# Reading a nanobody interface on a PadR family transcriptional regulator

Target, a PadR family transcriptional regulator from Bacteroidota (possibly one domain of it): MGNSENTEKPEGGVERAATAQAQMRKGVLELCILSILSQGDAYPTEIIDKLKDTKLVVVEGTLYPLLTRLKNTGLLGYRWEESTSGPPRKYYKLTEIGAQYLKELQLSWTELVDAVNKTIEKGKNNI

Starting nanobody: QVQLQESGGGLVQPGGSLRLSCAASGSISDYADVGWYRQAPGKQREPVAISEYGDDPDYAEPVKGRFTISRDNAQNKVYLQMNSLKPEDTAVYYCWLRKFSSEDASWGQGTQVTVSS

Modelled complex:
């Protein structure tokens, strides 16, 4: 009869919120990377630096496979940049197909944000 | 900063094979990128193979299909398998490692490969 009070507690609200935040960030990271590259070609280190400016911390284990996927699907191009002081680096650029996809993603993001914000505002009135 | 030492070079006949090894003085797990350069006498240093984390290796056109780069993080080693060697592959071969966030790389001392009859 008392299983509602004796059941194992779920993961704490802070831990669940951190997991949910990570999932939301993954969903927008592609949009952010494409947006950065629409402003100019970049090395991966420059992409990371620009993401840090917006508090979207990305580790190399996440960024490199994502750049590879975007390249393999035709959204990004790259060249090896020759260096006099070190090994060559991939210098990424947005392709024409990538720029078109970015425009579609930006519209989708705006619609999603508007919908979410309206939902959240209605909930605040009830709590 | 790790120190790197190449080995496995030497004299080999055309059509032969060599496996170069690059031993690091410490852990290479934090190094996202690994590669090999070569420099023939009187020529500029040129890239041979590059392996970036999360991507397939990339090879210079003259070595595609003949050379294979790999790494073993547990043994702190990087390898270059060189098959179907040609006289134009004669060079000093250097390995390098680079951390994702670094502009600088750690470089090896080089190992001589000579392909001659």
């Amino acid at each position: 009869m008392g299983n509602s009070e004796n059941t194992e507690k779920p993961e704490g609200g802070v831990e669940r919120a951190a997991t949910a935040q990570a999932q939301m960030r993954k969903g927008v990271l592609e949009l952010c990377i494409l947006s950065i590259l629409s402003q100019g070609d970049a090395y991966p280190t420059e992409i990371i630096d620009k993401l840090k400016d917006t508090k979207l911390v990305v580790v190399e284990g996440t960024l490199y496979p994502l750049l590879t996927r975007l390249k393999n699907t035709g959204l990004l191009g790259y060249r090896w940049e020759e260096s006099t002081s070190g090994p060559p680096r991939k210098y990424y650029k947005l392709t024409e197909i990538g720029a078109q996809y970015l425009k579609e993603l930006q519209l989708s993001w705006t619609e999603l944000v508007d919908a979410v914000n309206k939902t959240i505002e209605k909930g605040k009135n009830n709590i | 900063q790790v120190q790197l030492q190449e080995s496995g070079g030497g004299l080999v006949q055309p059509g032969g094979s060599l496996r170069l090894s690059c031993a690091a003085s410490g852990s290479i797990s934090d190094y996202a990128d690994v590669g090999w350069y070569r420099q023939a006498p009187g020529k500029q240093r040129e890239p041979v193979a590059i392996s970036e984390y999360g991507d397939d290796p990339d090879y210079a056109e003259p070595v595609k299909g003949r050379f294979t780069i790999s790494r073993d993080n547990a043994q702190n080693k990087v390898y270059l398998q060189m098959n179907s060697l040609k006289p134009e592959d004669t060079a000093v071969y250097y390995c390098w490692l680079r951390k994702f966030s670094s502009e600088d790389a750690s470089w090896g001392q080089g190992t001589q490969v000579t392909v001659s009859s």

## The site

Numbering runs sequentially along each chain, so the nanobody positions are not Kabat numbers. Nothing here has been tested at the bench: the structures and the outcomes alike are model predictions.

The target offers a mixed surface. Its strands carry Y78, W80, R89, K90, Y91 and Y92, its helices P44, T45, E46, D49, Y64 and K71, and its loops Y43, S85, G86, P87 and P88. That means aromatic rings, a basic patch, a proline-rich corner and some acidic spots. In the starting pose, binder CDR2 lies over W80 and K90, while W96, R98, A105 and W107 cover P87.

## CDR2 along the K90 strand

The first variant combines E52Q, D55W and F100Y. In the baseline, binder E52 packs against target W80 and K90 and forms a salt bridge with K90. D55 touches T68 and pairs with K71 and K90, and F100 sits against E60 and Y64. Relative to the running best, the trio is predicted to make a better binder of the target, so it becomes the baseline. The pose shifts. W55 now lies against K71, Y78, K90 and Y92, Q52's side chain H-bonds to the backbone of K90, and Y100 keeps Y64. D58 also gains a salt bridge with K90. A broad aromatic ring plausibly suits this strand, but the three edits can't be separated here.

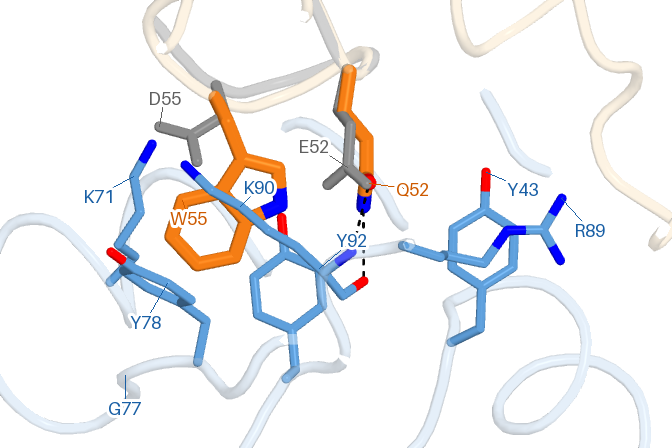
Close-up of D55W and E52Q with target residues Y43, K71, G77, Y78, R89, K90 and Y92, the old side chains in gray, the new ones in orange and the target's residues in blue. The close-ups each come from a single predicted structure, whose polar contacts are dashed; the description keeps to bonds found in a majority of the models.

Next come Q52W, R98W and E103H. Q52 holds K90 as just described, R98's side chain H-bonds to the backbone of P87 and P88, and E103 makes a backbone H-bond to S85. The combination seems to diminish predicted affinity, and the baseline stays. W52 does pack on W80, P88, R89 and K90, W98 reaches Y43 and P87, and H103 meets T45. But the pose moves, and D58 loses its salt bridge with K90. My inference is that the added aromatic surface doesn't make up for the lost polar contacts.

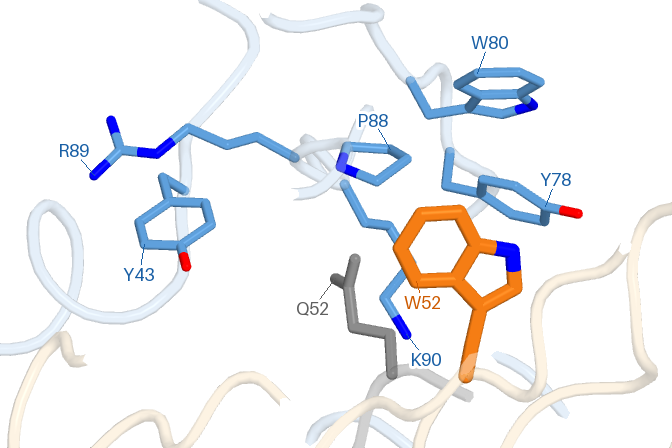
Close-up of Q52W with target residues Y43, Y78, W80, P88, R89 and K90.

Now D33V with Q52E, on the same baseline. D33 H-bonds to Y43, and Q52 contacts K90. Flagging D33V plus Q52E: probably far looser than the running best, by prediction, so it isn't carried forward. The model gives no trustworthy placement, so there are no new contacts to read. Valine can't replace D33's side-chain H-bond, which may matter. The glutamate is harder to judge, since E52 paired with K90 in the starting design.

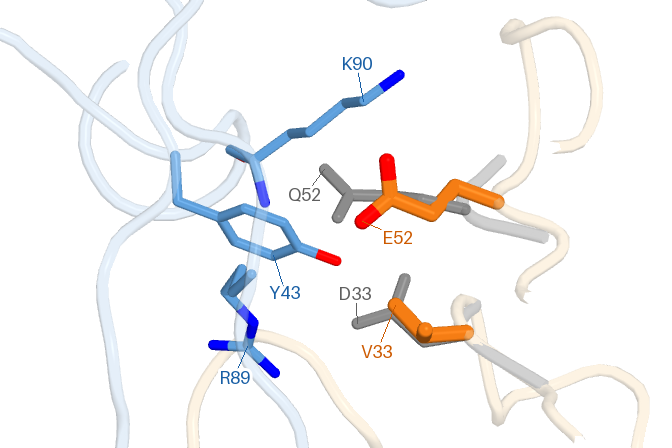
Close-up of Q52E and D33V with target residues Y43, R89 and K90, the variant laid onto the earlier design's pose.

## CDR1 near T45, CDR2 near W80

A32T is a single edit in CDR1, where A32 makes only marginal contact with Y43. Here's my read on A32T: probably a gain in affinity, as modelled, and it joins the baseline. T32 packs against T45, a contact alanine didn't have. The slightly larger side chain probably fills space at this edge.

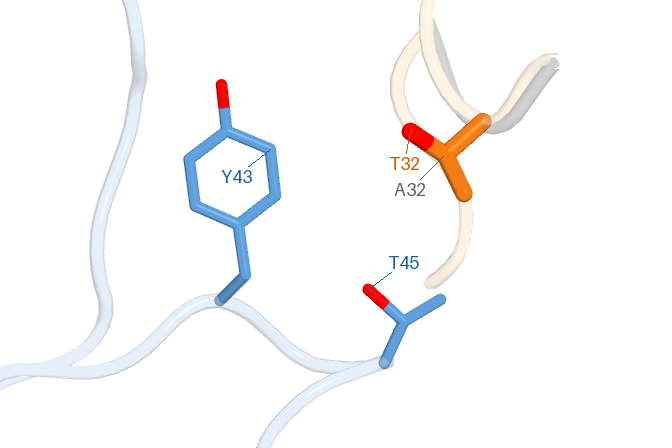
Close-up of A32T with target residues Y43 and T45, the old binder laid onto the new pose.

The next variant carries Y53L, D58G and K99L. Y53 packs on Y64, D58 packs on W80 and forms a salt bridge with K90, and K99 is only just within reach of R89. Relative to the running best, this trio is predicted to make a far poorer binder of the target, and the baseline holds. No reliable pose emerges. Glycine has no side chain to pair with K90, a likely part of the problem, though the edits aren't isolated.

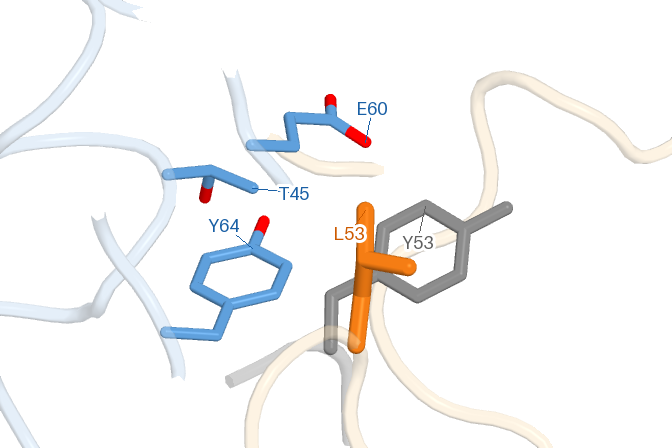
Close-up of Y53L with target residues T45, E60 and Y64, the variant laid onto the earlier design's pose.

T32V and D58W come together next. T32 packs on T45, and D58 has the W80 and K90 contacts just described. The pair seems to diminish predicted affinity severely, so both original residues stay. The interface is again unresolved. Tryptophan could in principle suit an aromatic neighbor like W80, but it can't replace the negative charge facing K90. That is a plausible reason, not a proven one, because T32V changes too.

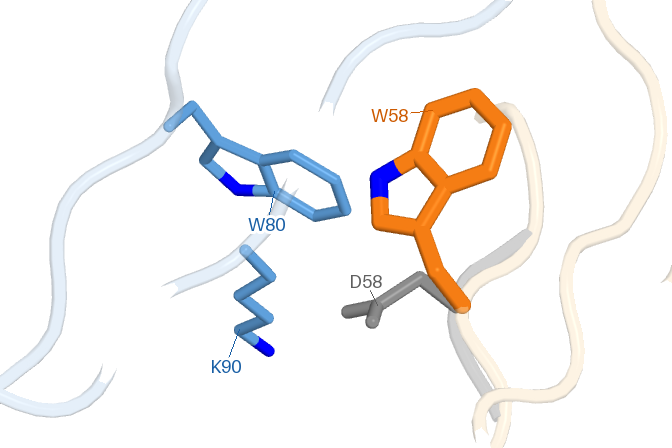
Close-up of D58W with target residues W80 and K90, the variant laid onto the earlier design's pose.

D33V and Q52E return, now with S102G and on the baseline that contains T32. D33 H-bonds to and packs on Y43, Q52 packs on Y43 and K90 and H-bonds to K90's backbone, and S102 makes a backbone H-bond to R89. Flagging this trio: probably much looser than the running best, going by the model, and it is dropped. With no dependable pose, the contacts can't say which edit matters most. Losing the polar side chain at 33 remains a reasonable suspect.

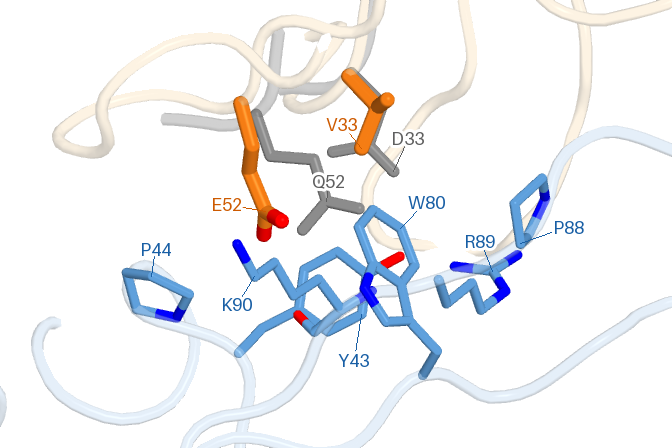
Close-up of Q52E and D33V with target residues Y43, P44, W80, P88, R89 and K90, the variant laid onto the earlier design's pose.

## CDR2 and CDR3 between W80 and D49

This variant pairs I50P with Y100H. I50 packs on W80 and P88. Y100 packs on Y43, T45 and E46, its side chain H-bonds to D49, and its backbone H-bonds to R89. Here's my read on I50P with Y100H: probably a large loss in affinity, as computed, and the baseline is unchanged. The model can't place the interface with confidence. Proline restricts the backbone and histidine is a smaller ring than tyrosine, so either edit could be harmful.

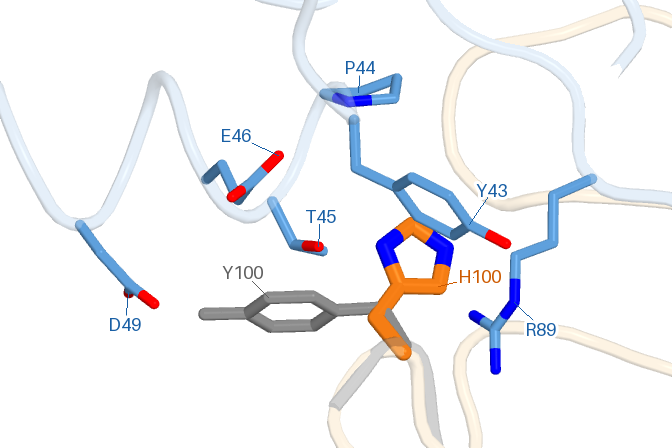
Close-up of Y100H with target residues Y43, P44, T45, E46, D49 and R89, the variant laid onto the earlier design's pose.

D33V, G54P and W55D follow. D33 works on Y43, and G54 makes a backbone H-bond to Y92. W55 packs on P44, K71, Y78, K90, Y91 and Y92, and its side chain H-bonds to the backbone of K90. Relative to the running best, this set is predicted to make a far poorer binder of the target, so nothing is carried forward. The pose is too uncertain to read. Aspartate gives up W55's large aromatic surface, but two other edits muddy the comparison.

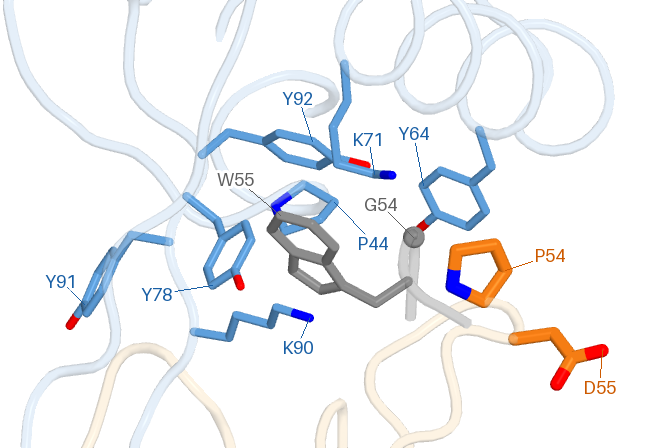
Close-up of W55D and G54P with target residues P44, Y64, K71, Y78, K90, Y91 and Y92, the variant laid onto the earlier design's pose.

In CDR3, S101R and S102D arrive together. S101 has no lasting target contact, while S102 makes a backbone H-bond to R89. The pair seems to enhance predicted affinity and becomes the new baseline. R101 forms a salt bridge with D49, and D102 keeps the backbone H-bond. Opposite charges at 101 and D49 offer a sensible explanation, though D102's share is unknown.

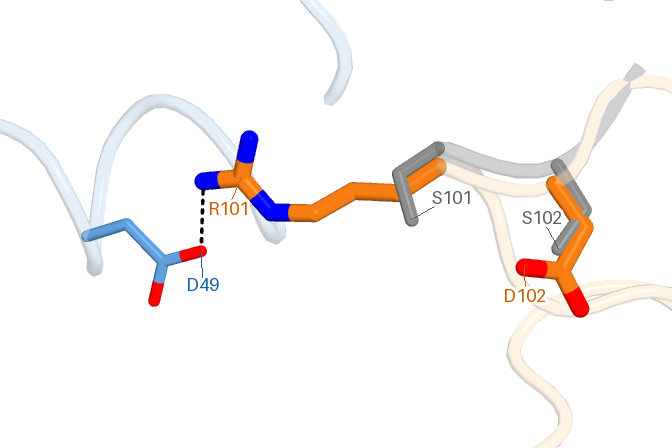
Close-up of S102D and S101R with target residue D49.

W55D now stands alone, replacing the tryptophan and the broad set of contacts listed above. Flagging W55D: probably far looser than the running best, according to the prediction, so W55 stays. D55 packs on T68 and forms salt bridges with K71 and K90, as aspartate did in the starting design, and the pose shifts. Favorable charge pairs are there, yet they apparently don't repay the lost aromatic packing.

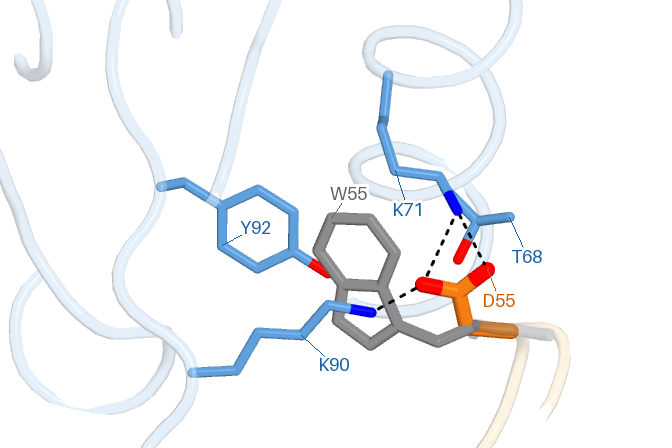
Close-up of W55D with target residues T68, K71, K90 and Y92, the old binder laid onto the new pose.

## CDR3 from Y43 to S85

D58L, Y100Q and D104N are tried together. D58 packs on W80 and K90 and pairs with K90, Y100 has its Y43, T45, E46, D49 and R89 contacts, and D104 sits at the fringe near S85. Here's my read on the trio: probably a large loss in affinity, as modelled, and the baseline stays. L58 keeps W80 but not the salt bridge, and Q100 keeps Y43 and H-bonds to T45 but loses D49. Less charge pairing and less aromatic contact fit the result, with no way to divide the blame.

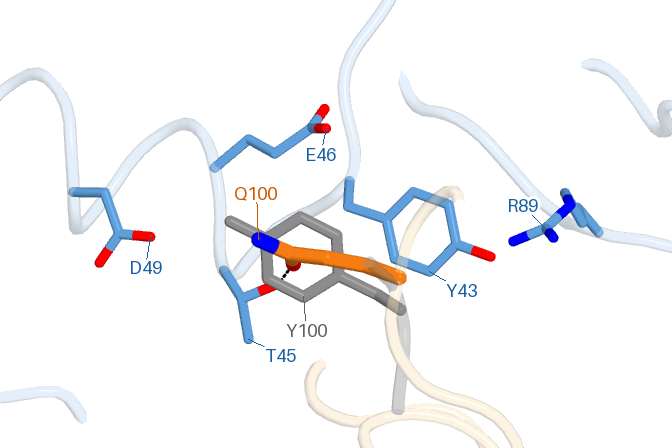
Close-up of Y100Q with target residues Y43, T45, E46, D49 and R89.

D33Q, Y100W and D102Y make up the next variant. D33 and Y100 have the contacts already described, and D102 makes its backbone H-bond to R89. Relative to the running best, the set is predicted to make a far poorer binder of the target, and it is set aside. There is no confident interface to inspect. Tryptophan is aromatic but lacks tyrosine's hydroxyl, so ring character alone may not satisfy position 100.

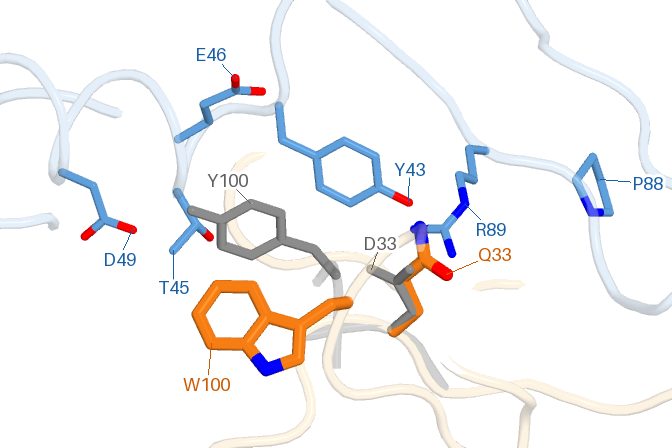
Close-up of Y100W and D33Q with target residues Y43, T45, E46, D49, P88 and R89, the variant laid onto the earlier design's pose.

D104Y is a single edit at the S85 fringe, where D104 makes little contact. It seems to leave predicted affinity intact, and the baseline keeps D104. Y104 does pack on S85, but one more contact at the edge probably adds little.

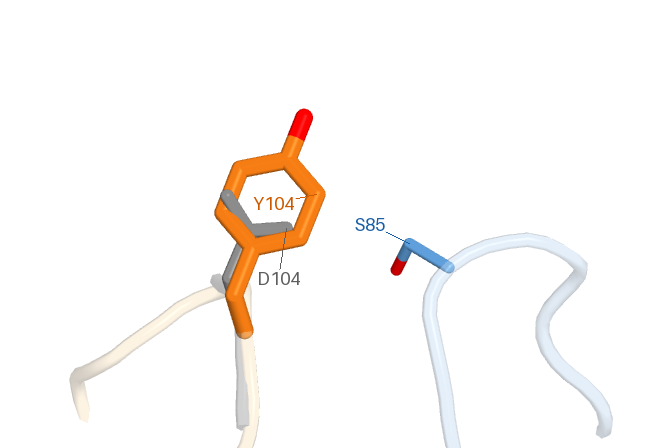
Close-up of D104Y with target residue S85.

## CDR1 against Y43

D33S isolates position 33, where D33 H-bonds to and packs on Y43. Flagging D33S: probably far looser than the running best, in the model's view, so D33 remains. S33 makes no steady target contact, and a new H-bond from D104 to S85 doesn't compensate. Serine is polar but smaller and uncharged, which likely leaves Y43 unsupported.

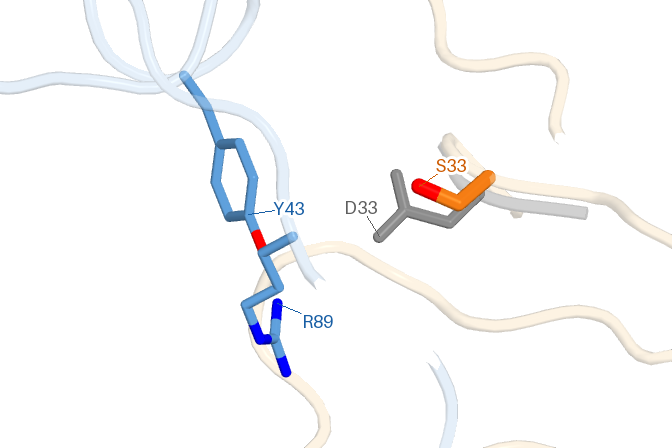
Close-up of D33S with target residues Y43 and R89.

D33E comes with G54P. D33 contacts Y43, and G54 has its backbone H-bond to Y92. Here's my read on the pair: probably a loss in affinity, as predicted, so the baseline is kept. E33 holds Y43 and adds a salt bridge with R89, while P54 packs on P44 and Y64. However, the H-bond to Y92 disappears, and W55 loses both its H-bond to K90's backbone and its packing on Y91. Disturbance around W55 may outweigh the new charge pair.

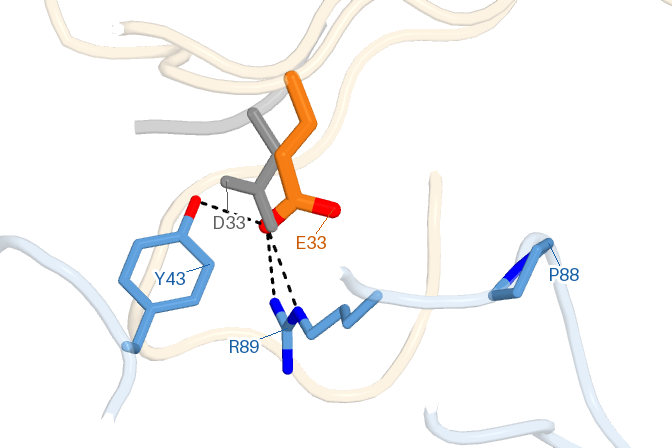
Close-up of D33E with target residues Y43, P88 and R89.

## The resulting interface

The best design is therefore the baseline with E52Q, D55W, F100Y, A32T, S101R and S102D, and it is predicted to bind far better than the start.

Final nanobody: QVQLQESGGGLVQPGGSLRLSCAASGSISDYTDVGWYRQAPGKQREPVAISQYGWDPDYAEPVKGRFTISRDNAQNKVYLQMNSLKPEDTAVYYCWLRKYRDEDASWGQGTQVTVSS

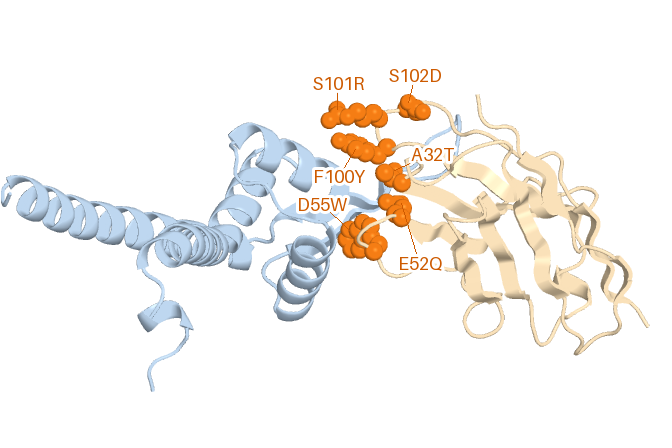
The whole final complex, with the target in pale blue, the binder in pale orange and the side chains that differ from the start as orange spheres.

## What this target wants from a binder

The predictions favor a large aromatic at binder position 55, across K71, Y78 and K90 to Y92. W55D alone is the clearest evidence, because aspartate's salt bridges don't rescue it. They also favor aspartate at 33 against Y43: serine alone fares far worse, while valine, glutamine and glutamate were tried only alongside other edits.

Threonine at 32 is favored over alanine for its contact with T45. Keeping D58 by K90 and Y100 by D49 looks prudent, since every variant that changes either does far worse, though always in combination. An arginine at 101 facing D49 looks promising, with credit shared with D102. Glutamine at 52 sits well in the best design, but its own contribution is unresolved.

Be wary of trading polar contacts for bulk at 52 and 98, and of proline at 50 or 54, though none of these was tested alone. Position 104 matters less: tyrosine there is predicted to change nothing. Overall, the predictions favor aromatic cover over the K90 strand, negative charge beside K90, and well-placed polar contacts at Y43 and D49.